Fitting a helical minibinder to TsaE

The chemical problem at this site was one of mixed character. The target was TsaE, a bacterial protein of tRNA threonylcarbamoyladenosine biosynthesis, and the surface in question set greasy side chains among charged ones. Burying the first kind releases water and usually pays, whereas burying the second is costly unless a partner takes the water's place.

The target sequence was: MQEERILRSEDDTIEFAKELAPKLKKGDVLALYGELGTGKTFFTQQLCKFLGVRENVSSPSYVLMNEYIGNYNIYHLDLYRLDAAEEVLELGLYDLFKDAITIIEWPEIADGMLPENTIHIYFEFIDQNRKVRISK

The starting binder, 83 residues with two main helices, was: GIKLSPEERERLKEFRRREFFQYLKEQSAISREAFRRGIEDEGEEAAVEFVKEQQAEALELLRLLRRGARSGDFSEFERLLNQ

In silico complex, binder last:
């Protein structure tokens, strides 16, 4: 199933996150694609907020993952800066995330290792706006 | 990279992947707090160096897990994890 949307402002990104959050359940994995500045982290902050997270949400940066507590446990991974992200994912740790929602930024190195039910969300620039595409 | 075989992955499932996962969670939380404080106290460069050292420890444990999965002997992993 695919869906596409133009995001003309941060308010549009907030509304997108608000619409998506209630559709998520434990065990879901979200893979977020897009270059720097396309809104992935802002989207993640808003999504986590609508999932009940009250603490500050930020990209893990140089750390393997962040864990947040909301309506679910949420694991937030950023594979961009990890030297051995592929090897970590090969261990099949997603089986251990069954009780959580997992959000992965920069998932490209994990190609072929993500669960089959992964929700893929693509962010791209389009003129002065963003375009988001959801694929399952 | 060198992928684990189906048999090696099954052996790993029966071993303590959950303990390594718990270690990753704890180390990530420690590193995040130390990174935040390090930026405030000593600046970004010092904080980055500290976090890189913590990642190296996690990567060593990962290598030992893979070695254990291949050999059936996880004793090196257990020694390092329990330090």
């Amino acid at each position: 199933m695919q869906e596409e949307r133009i995001l003309r402002s941060e308010d549009d990104t907030i509304e997108f996150a608000k619409e998506l959050a209630p559709k998520l359940k434990k065990g879901d994995v979200l893979a977020l694609y897009g270059e720097l500045g396309t809104g992935k982290t802002f989207f993640t902050q808003q999504l986590c907020k609508f999932l009940g997270v009250r603490e500050n949400v930020s990209s893990p940066s140089y750390v393997l993952m962040n864990e947040y507590i909301g309506n679910y446990n949420i694991y937030h991974l950023d594979l961009y800066r990890l030297d051995a992200a592929e090897e970590v994912l090969e261990l099949g740790l997603y089986d251990l995330f069954k009780d959580a929602i997992t959000i992965i930024e920069w998932p490209e190195i994990a190609d072929g290792m993500l669960p089959e039910n992964t929700i893929h969300i693509y962010f791209e620039f389009i003129d002065q706006n963003r375009k988001v595409r959801i694929s399952k | 990279g060198i992928k684990l075989s189906p048999e090696e992955r099954e052996r790993l499932k029966e071993f303590r992947r959950r303990e390594f996962f718990q270690y990753l969670k704890e180390q990530s939380a420690i590193s995040r707090e130390a990174f935040r404080r390090g930026i405030e106290d000593e600046g970004e460069e010092a904080a980055v160096e500290f976090v890189k050292e913590q990642q190296a420890e996690a990567l060593e444990l990962l290598r030992l897990l893979r070695r254990g999965a291949r050999s059936g002997d996880f004793s090196e992993f257990e020694r390092l994890l329990n330090q």

Nothing was measured at the bench: every structure and every effect came from a computed prediction. Each step made substitutions in the best binder so far, the template, and was compared with it. The starting design had no reliable placement on TsaE, so its side chains had no assignable partners.

The first step changed Leu62 to Arg, in the binder's second helix. This was predicted to diminish binding, and it was dropped. A branched hydrocarbon had become a long cation, but with neither version docked convincingly, no contact could explain the loss.

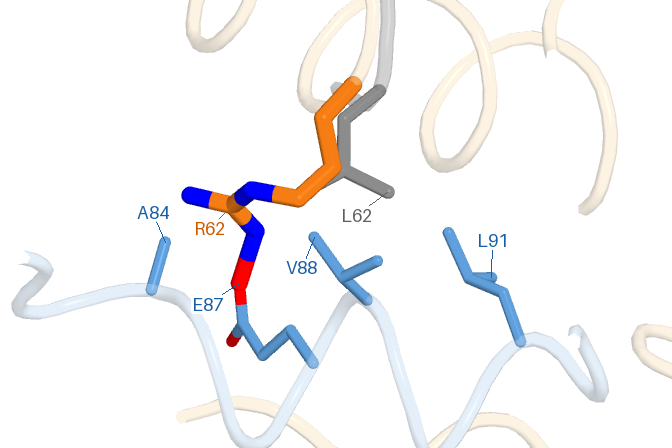
Leu62 to Arg near target Ala84, Glu87, Val88 and Leu91, with the old side chain gray, the new one orange and the target's residues blue. Dashes in these pictures mark polar contacts in a single prediction; a bond that most other predictions lack is treated as absent in the text.

The second step took Lys25 to Met, in the first helix. The calculation disfavored it. Methionine kept much of lysine's reach without its charge, though the placement remained too uncertain to say whether that mattered.

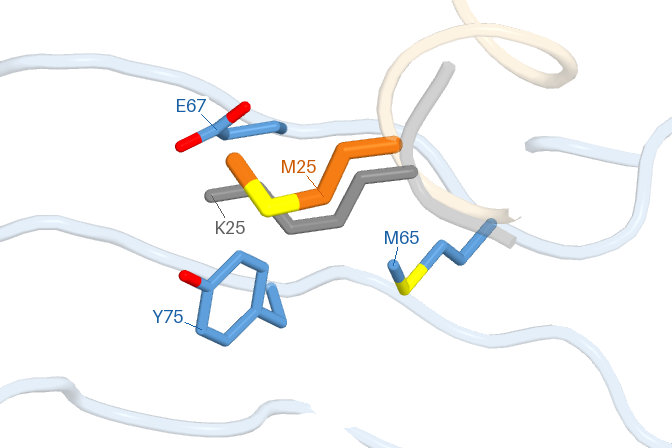
Lys25 to Met, with target Met65, Glu67 and Tyr75.

Next came Ile2 to Ser in the N-terminal loop, Phe21 to Gly and Leu24 to His in the first helix, and Arg66 to Ser in the second. Predicted affinity fell, and the complex stayed undefined. The set removed much hydrophobic surface and put a flexible glycine into a helix, but no single member could be blamed.

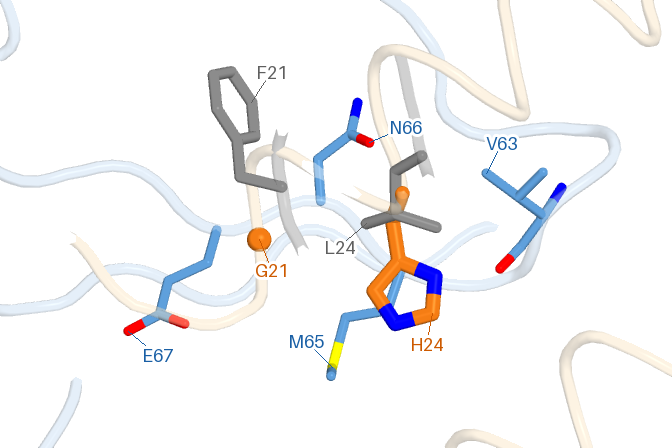
Leu24 to His and Phe21 to Gly near target Val63, Met65, Asn66 and Glu67, with the old binder laid onto the new pose.

The fourth step changed Arg32 to Ile, farther along the first helix. It was computed to be unfavorable. Isoleucine offered no hydrogen bonds from its side chain, and no dependable docking emerged to show what had been lost.

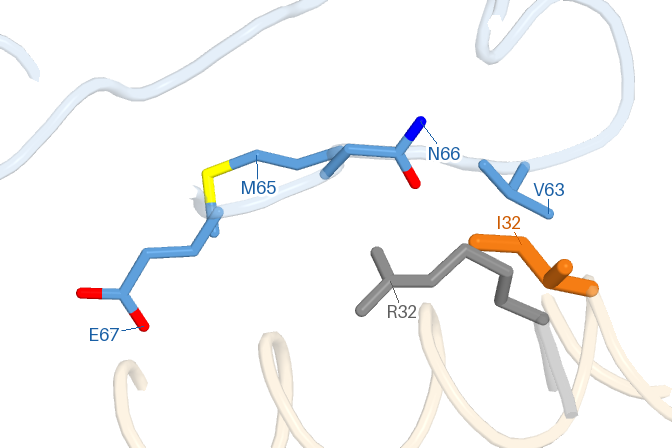
Arg32 to Ile, with target Val63, Met65, Asn66 and Glu67.

One helical turn earlier, the fifth step took Ser28 to Arg. This variant was predicted to bind more weakly. A small hydroxyl group had given way to a bulky charge, so crowding was conceivable, but there was no trustworthy interface to inspect.

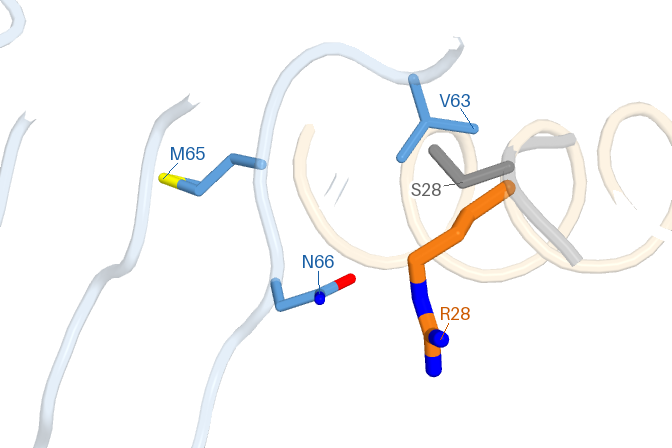
Ser28 to Arg near target Val63, Met65 and Asn66, with the old binder laid onto the new pose.

The sixth step changed Leu24 to Arg, on the same helical face. Predicted affinity dropped, again without a settled placement. Both variants with a polar residue here had now lost ground, a tentative hint that the position suited a hydrocarbon.

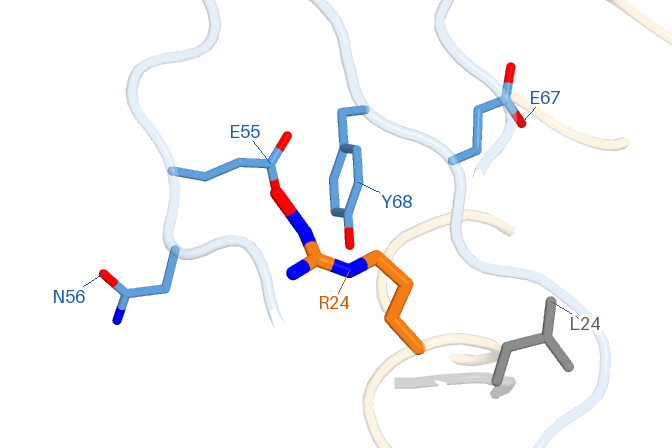
Leu24 to Arg near target Glu55, Asn56, Glu67 and Tyr68, with the old binder laid onto the new pose.

The seventh step tried Arg32 to Leu. It was disfavored by the calculation and left the binder unplaced. Leucine suits a helix better than isoleucine does, so the shared result perhaps reflected lost polarity more than helix stability.

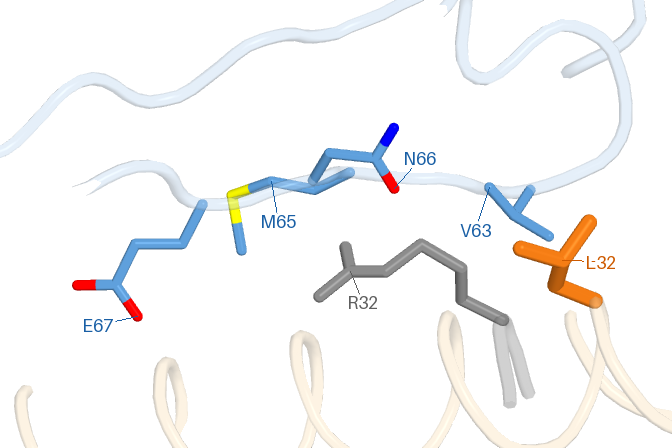
Arg32 to Leu, with target Val63, Met65, Asn66 and Glu67.

The eighth step combined Leu4 to Phe in the N-terminal loop, Lys25 to Asp in the first helix, and Glu44 to Gln and Leu62 to Ile in the second. Together they were predicted to diminish binding. With no credible complex, the charge reversal at 25 could not be separated from the rest.

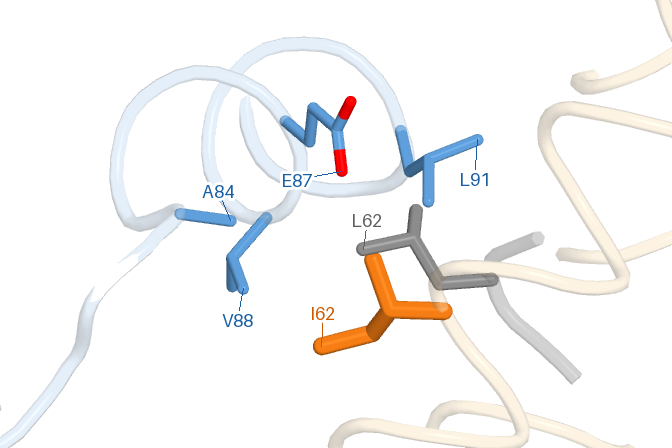
Leu62 to Ile, with target Ala84, Glu87, Val88 and Leu91.

The ninth step made Glu44 to Gln alone. Predicted binding was essentially unchanged, docking stayed uncertain, and the starting design remained the template. Removing this charge therefore seemed an unlikely cause of the previous loss.

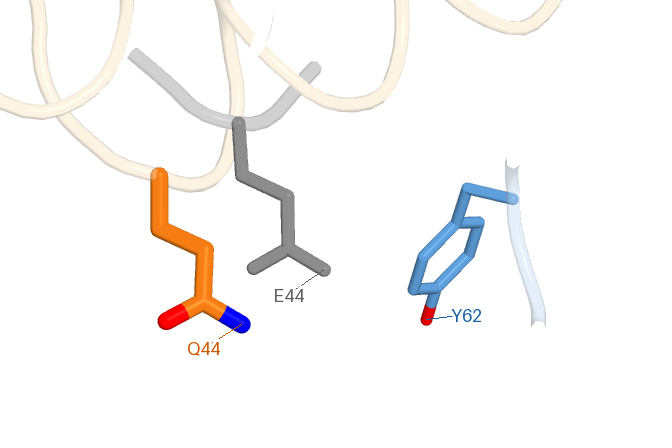
Glu44 to Gln, with target Tyr62.

The tenth step changed Leu59 to Phe, in the second helix, where the leucine had no assignable partner. This was predicted to boost binding, and it became the template. The binder now had a defined position, with the ring lying against Leu82, Asp83 and Ala84 in a target loop. The broader side chain probably supplied enough packing to settle one arrangement.

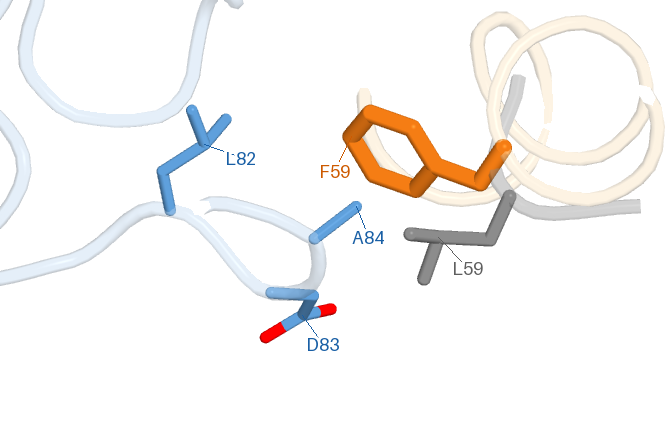
Leu59 to Phe, with target Leu82, Asp83 and Ala84.

The eleventh step took Gln55 to Glu. In the second helix, this glutamine had hydrogen-bonded to the backbone of target Tyr62 and Leu64. The change was computed to be unfavorable, and the defined placement vanished. An amide can both donate and accept hydrogen bonds while a carboxylate only accepts, so glutamate may have been unable to serve that backbone in this arrangement.

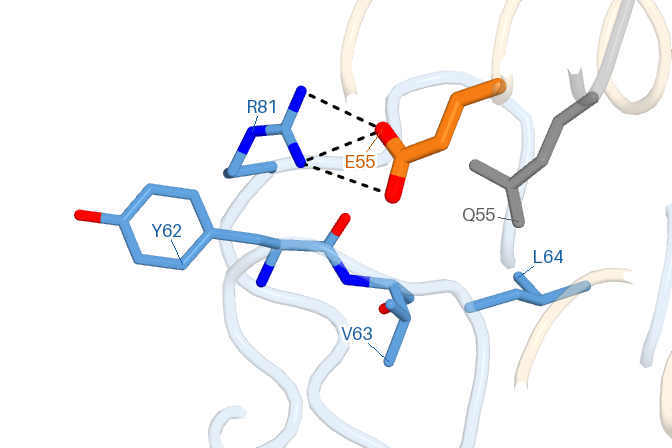
Gln55 to Glu, with target Tyr62, Val63, Leu64 and Arg81.

The twelfth step brought Arg18 to Lys, Lys25 to Ala, Arg63 to Lys and Arg66 to Gln. Arg18 and Arg63 had only grazed target Leu96 and Glu87, respectively. Lys25 had lain against target Met65 and Tyr75, hydrogen-bonding to that tyrosine and forming a salt bridge with Glu67, while Arg66 had packed and paired with target Glu90. Predicted affinity fell sharply, and the binder no longer docked reliably. Removing a salt bridge from each helix was a plausible cause, although no substitution was isolated.

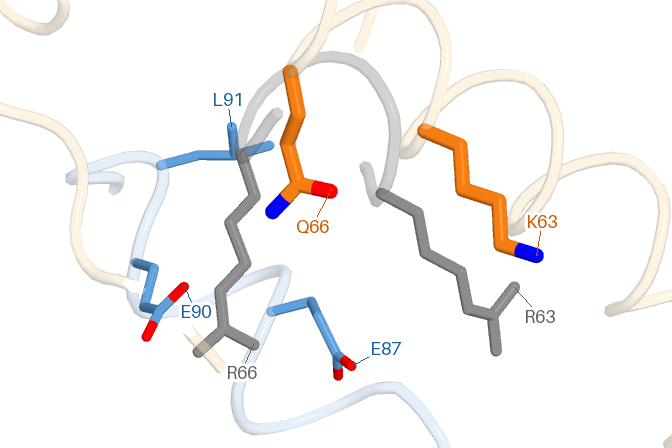
Arg66 to Gln and Arg63 to Lys, with target Glu87, Glu90 and Leu91.

The thirteenth step joined Phe15 to Glu, Arg32 to Gln, Gln55 to Glu and Phe59 to Leu. Phe15, in the first helix, had no lasting partner. Arg32 had paired with the target's Glu55 and rested on its Val63 and Asn66. Binder Gln55 had held the backbone of target Tyr62 and Leu64, and Phe59 had covered target Leu82, Asp83 and Ala84. The combination was predicted to bind far more tightly, and all four substitutions entered the template.

The binder had shifted on TsaE. Gln32 hydrogen-bonded to the backbone of target Glu67 and leaned on Tyr68. The binder's Glu55 lay against target Tyr62 and Arg81, forming a salt bridge with the latter, and Leu59 also met Arg81. Glu15 still had no steady partner. Elsewhere, binder Arg17 paired with target Glu90 and Leu24 reached target Met65, while Leu12 left target Leu91 and Lys25 left target Met65 and Tyr75. Glutamate at 55 had been disfavored alone, and leucine at 59 undid an earlier gain, so their value apparently depended on the new arrangement. The credit belonged to the set.

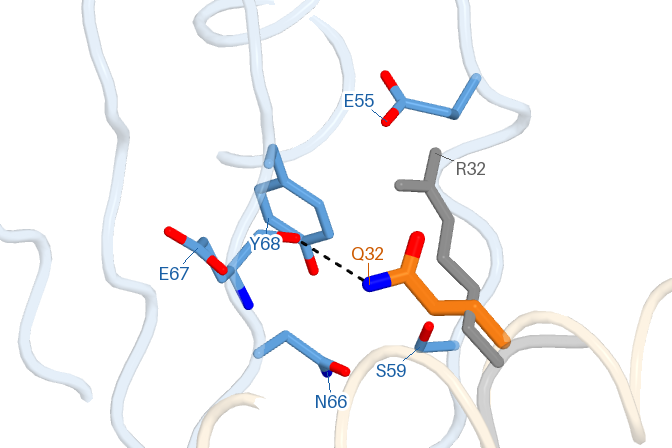
Arg32 to Gln near target Glu55, Ser59, Asn66, Glu67 and Tyr68, with the old binder laid onto the new pose.

The fourteenth step changed Arg63 to Met, where the arginine had formed a salt bridge with target Asp83. The calculation strongly disfavored it. Methionine found no persistent partner, which suggested that the positive charge had mattered and a long side chain alone was insufficient.

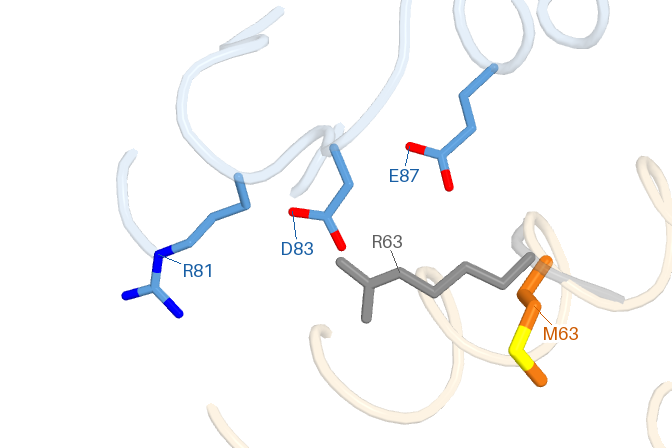
Arg63 to Met, with target Arg81, Asp83 and Glu87.

The fifteenth step took Leu62 to Phe, where the leucine had rested against target Glu87. This was predicted to diminish binding greatly. The ring reached target Leu82 and Leu91, binder Arg17 moved onto Leu91 and its backbone, and Lys25 regained target Tyr75. However, the salt bridges from Arg17 to target Glu90 and from Arg63 to target Asp83 both broke. The extra bulk probably displaced its neighbors, buying hydrophobic contact at the price of two charge pairs.

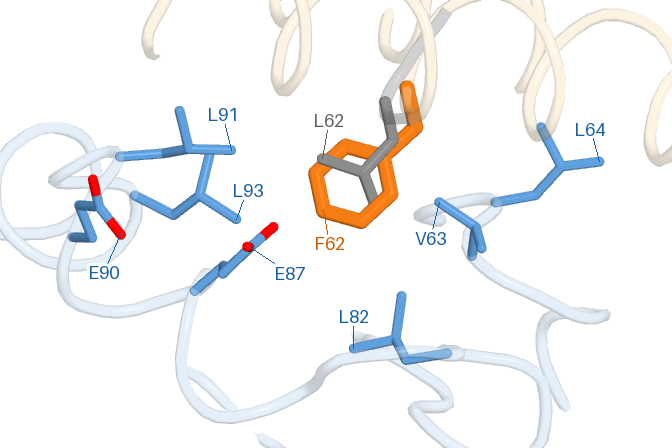
Leu62 to Phe, with target Leu64, Leu82, Glu87, Glu90 and Leu91.

The sixteenth step changed Leu24 to Gly. The leucine had nestled against target Leu64 and Met65. Predicted affinity fell steeply, and no dependable placement survived. Glycine removed that packing and may also have loosened the helix. Together with the histidine and arginine variants, this pointed to a need for a hydrophobic side chain here.

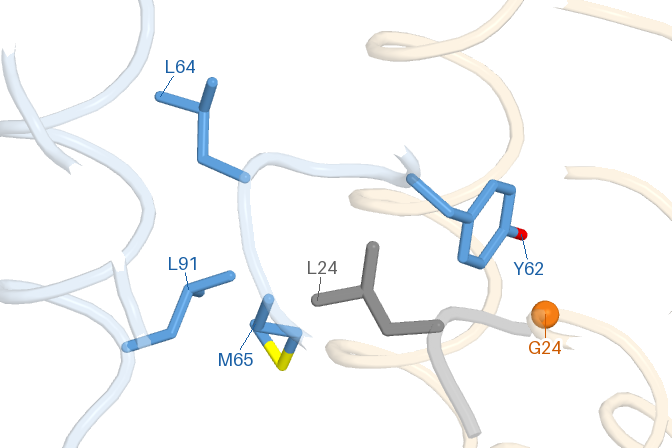
Leu24 to Gly, with target Tyr62, Leu64, Met65 and Leu91.

The seventeenth step took Lys25 to Arg, where the lysine had lain along target Glu67 and formed a salt bridge with it. The calculation favored the change, and it joined the template. Arginine kept the bridge and added packing against target Tyr75, plausibly because its flat guanidinium group suits an aromatic neighbor. Every variant lacking a positive charge here had been disfavored, although alanine and aspartate came only with other substitutions.

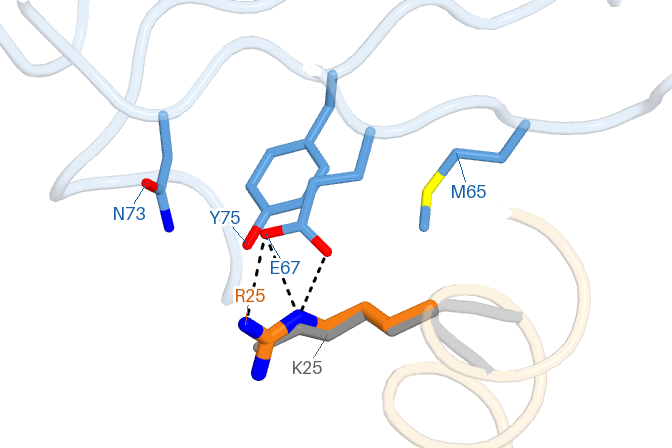
Lys25 to Arg, with target Met65, Glu67, Asn73 and Tyr75.

The eighteenth step changed Arg70 to Asp, late in the second helix, where the arginine had just brushed target Glu86. Predicted affinity stayed about level, and the template was retained. Aspartate made no lasting contact, so the position probably lay too far out for even a charge reversal to matter.

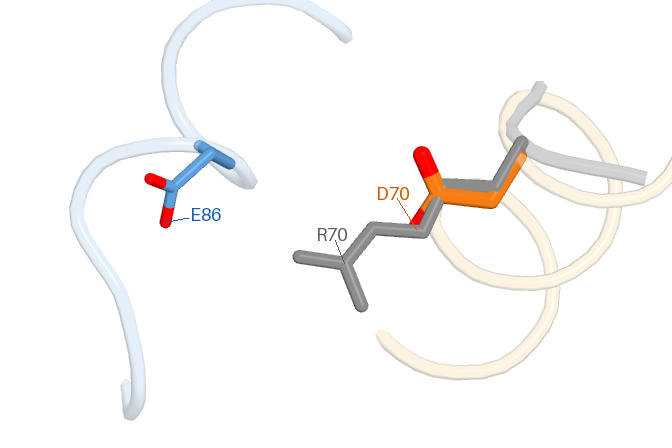
Arg70 to Asp, with target Glu86.

The best design was thus the one from the seventeenth step, carrying Phe15 to Glu, Lys25 to Arg, Arg32 to Gln and Gln55 to Glu, with Leu59 restored. It had a confidently modelled interface and was predicted to bind far more tightly than the start.

Its sequence was: GIKLSPEERERLKEERRREFFQYLREQSAISQEAFRRGIEDEGEEAAVEFVKEQEAEALELLRLLRRGARSGDFSEFERLLNQ

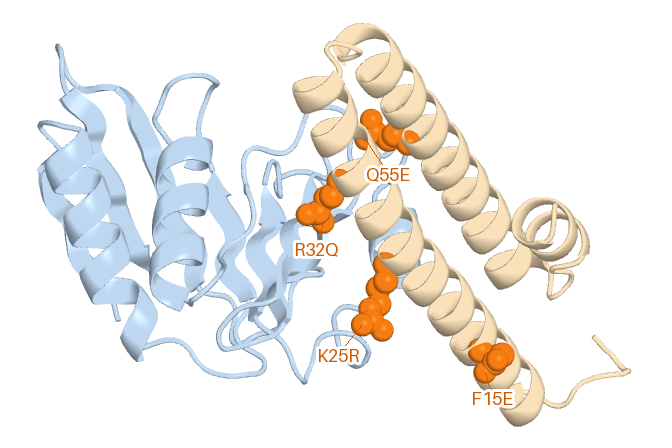
The whole final complex, with the target pale blue, the binder pale orange and the side chains that differ from the start as orange spheres.

What the predictions favored for TsaE was a hydrophobic center bordered by positive charges. On the binder's first helix, Phe20, Phe21 and Leu24 between them covered target Leu64, Met65, Tyr75, Leu96 and Phe97, though only Leu24 was probed singly. Beside them, small polar Ser28 and Gln32 hydrogen-bonded to the target strand at Asn66 and Glu67, and Phe35 met target Pro60. On the second helix, Val51, Lys52 and Glu55 gathered around target Tyr62, Leu59 lay on target Arg81, and a modestly sized Leu62 fitted against target Glu87 and Leu91. Around the border, binder arginines 17, 25, 63 and 66 paired with target Glu90, Glu67, Asp83 and Glu86, respectively.

The calculations argued against removing the charge at 25 or 63, making 24 polar or tiny, and enlarging 62. In the starting design they also disfavored arginine at 28 and aliphatic residues at 32. Positions 44 and 70 appeared tolerant, while the preferred residues at 55 and 59 depended on their companions and were best judged together with the way the binder sat.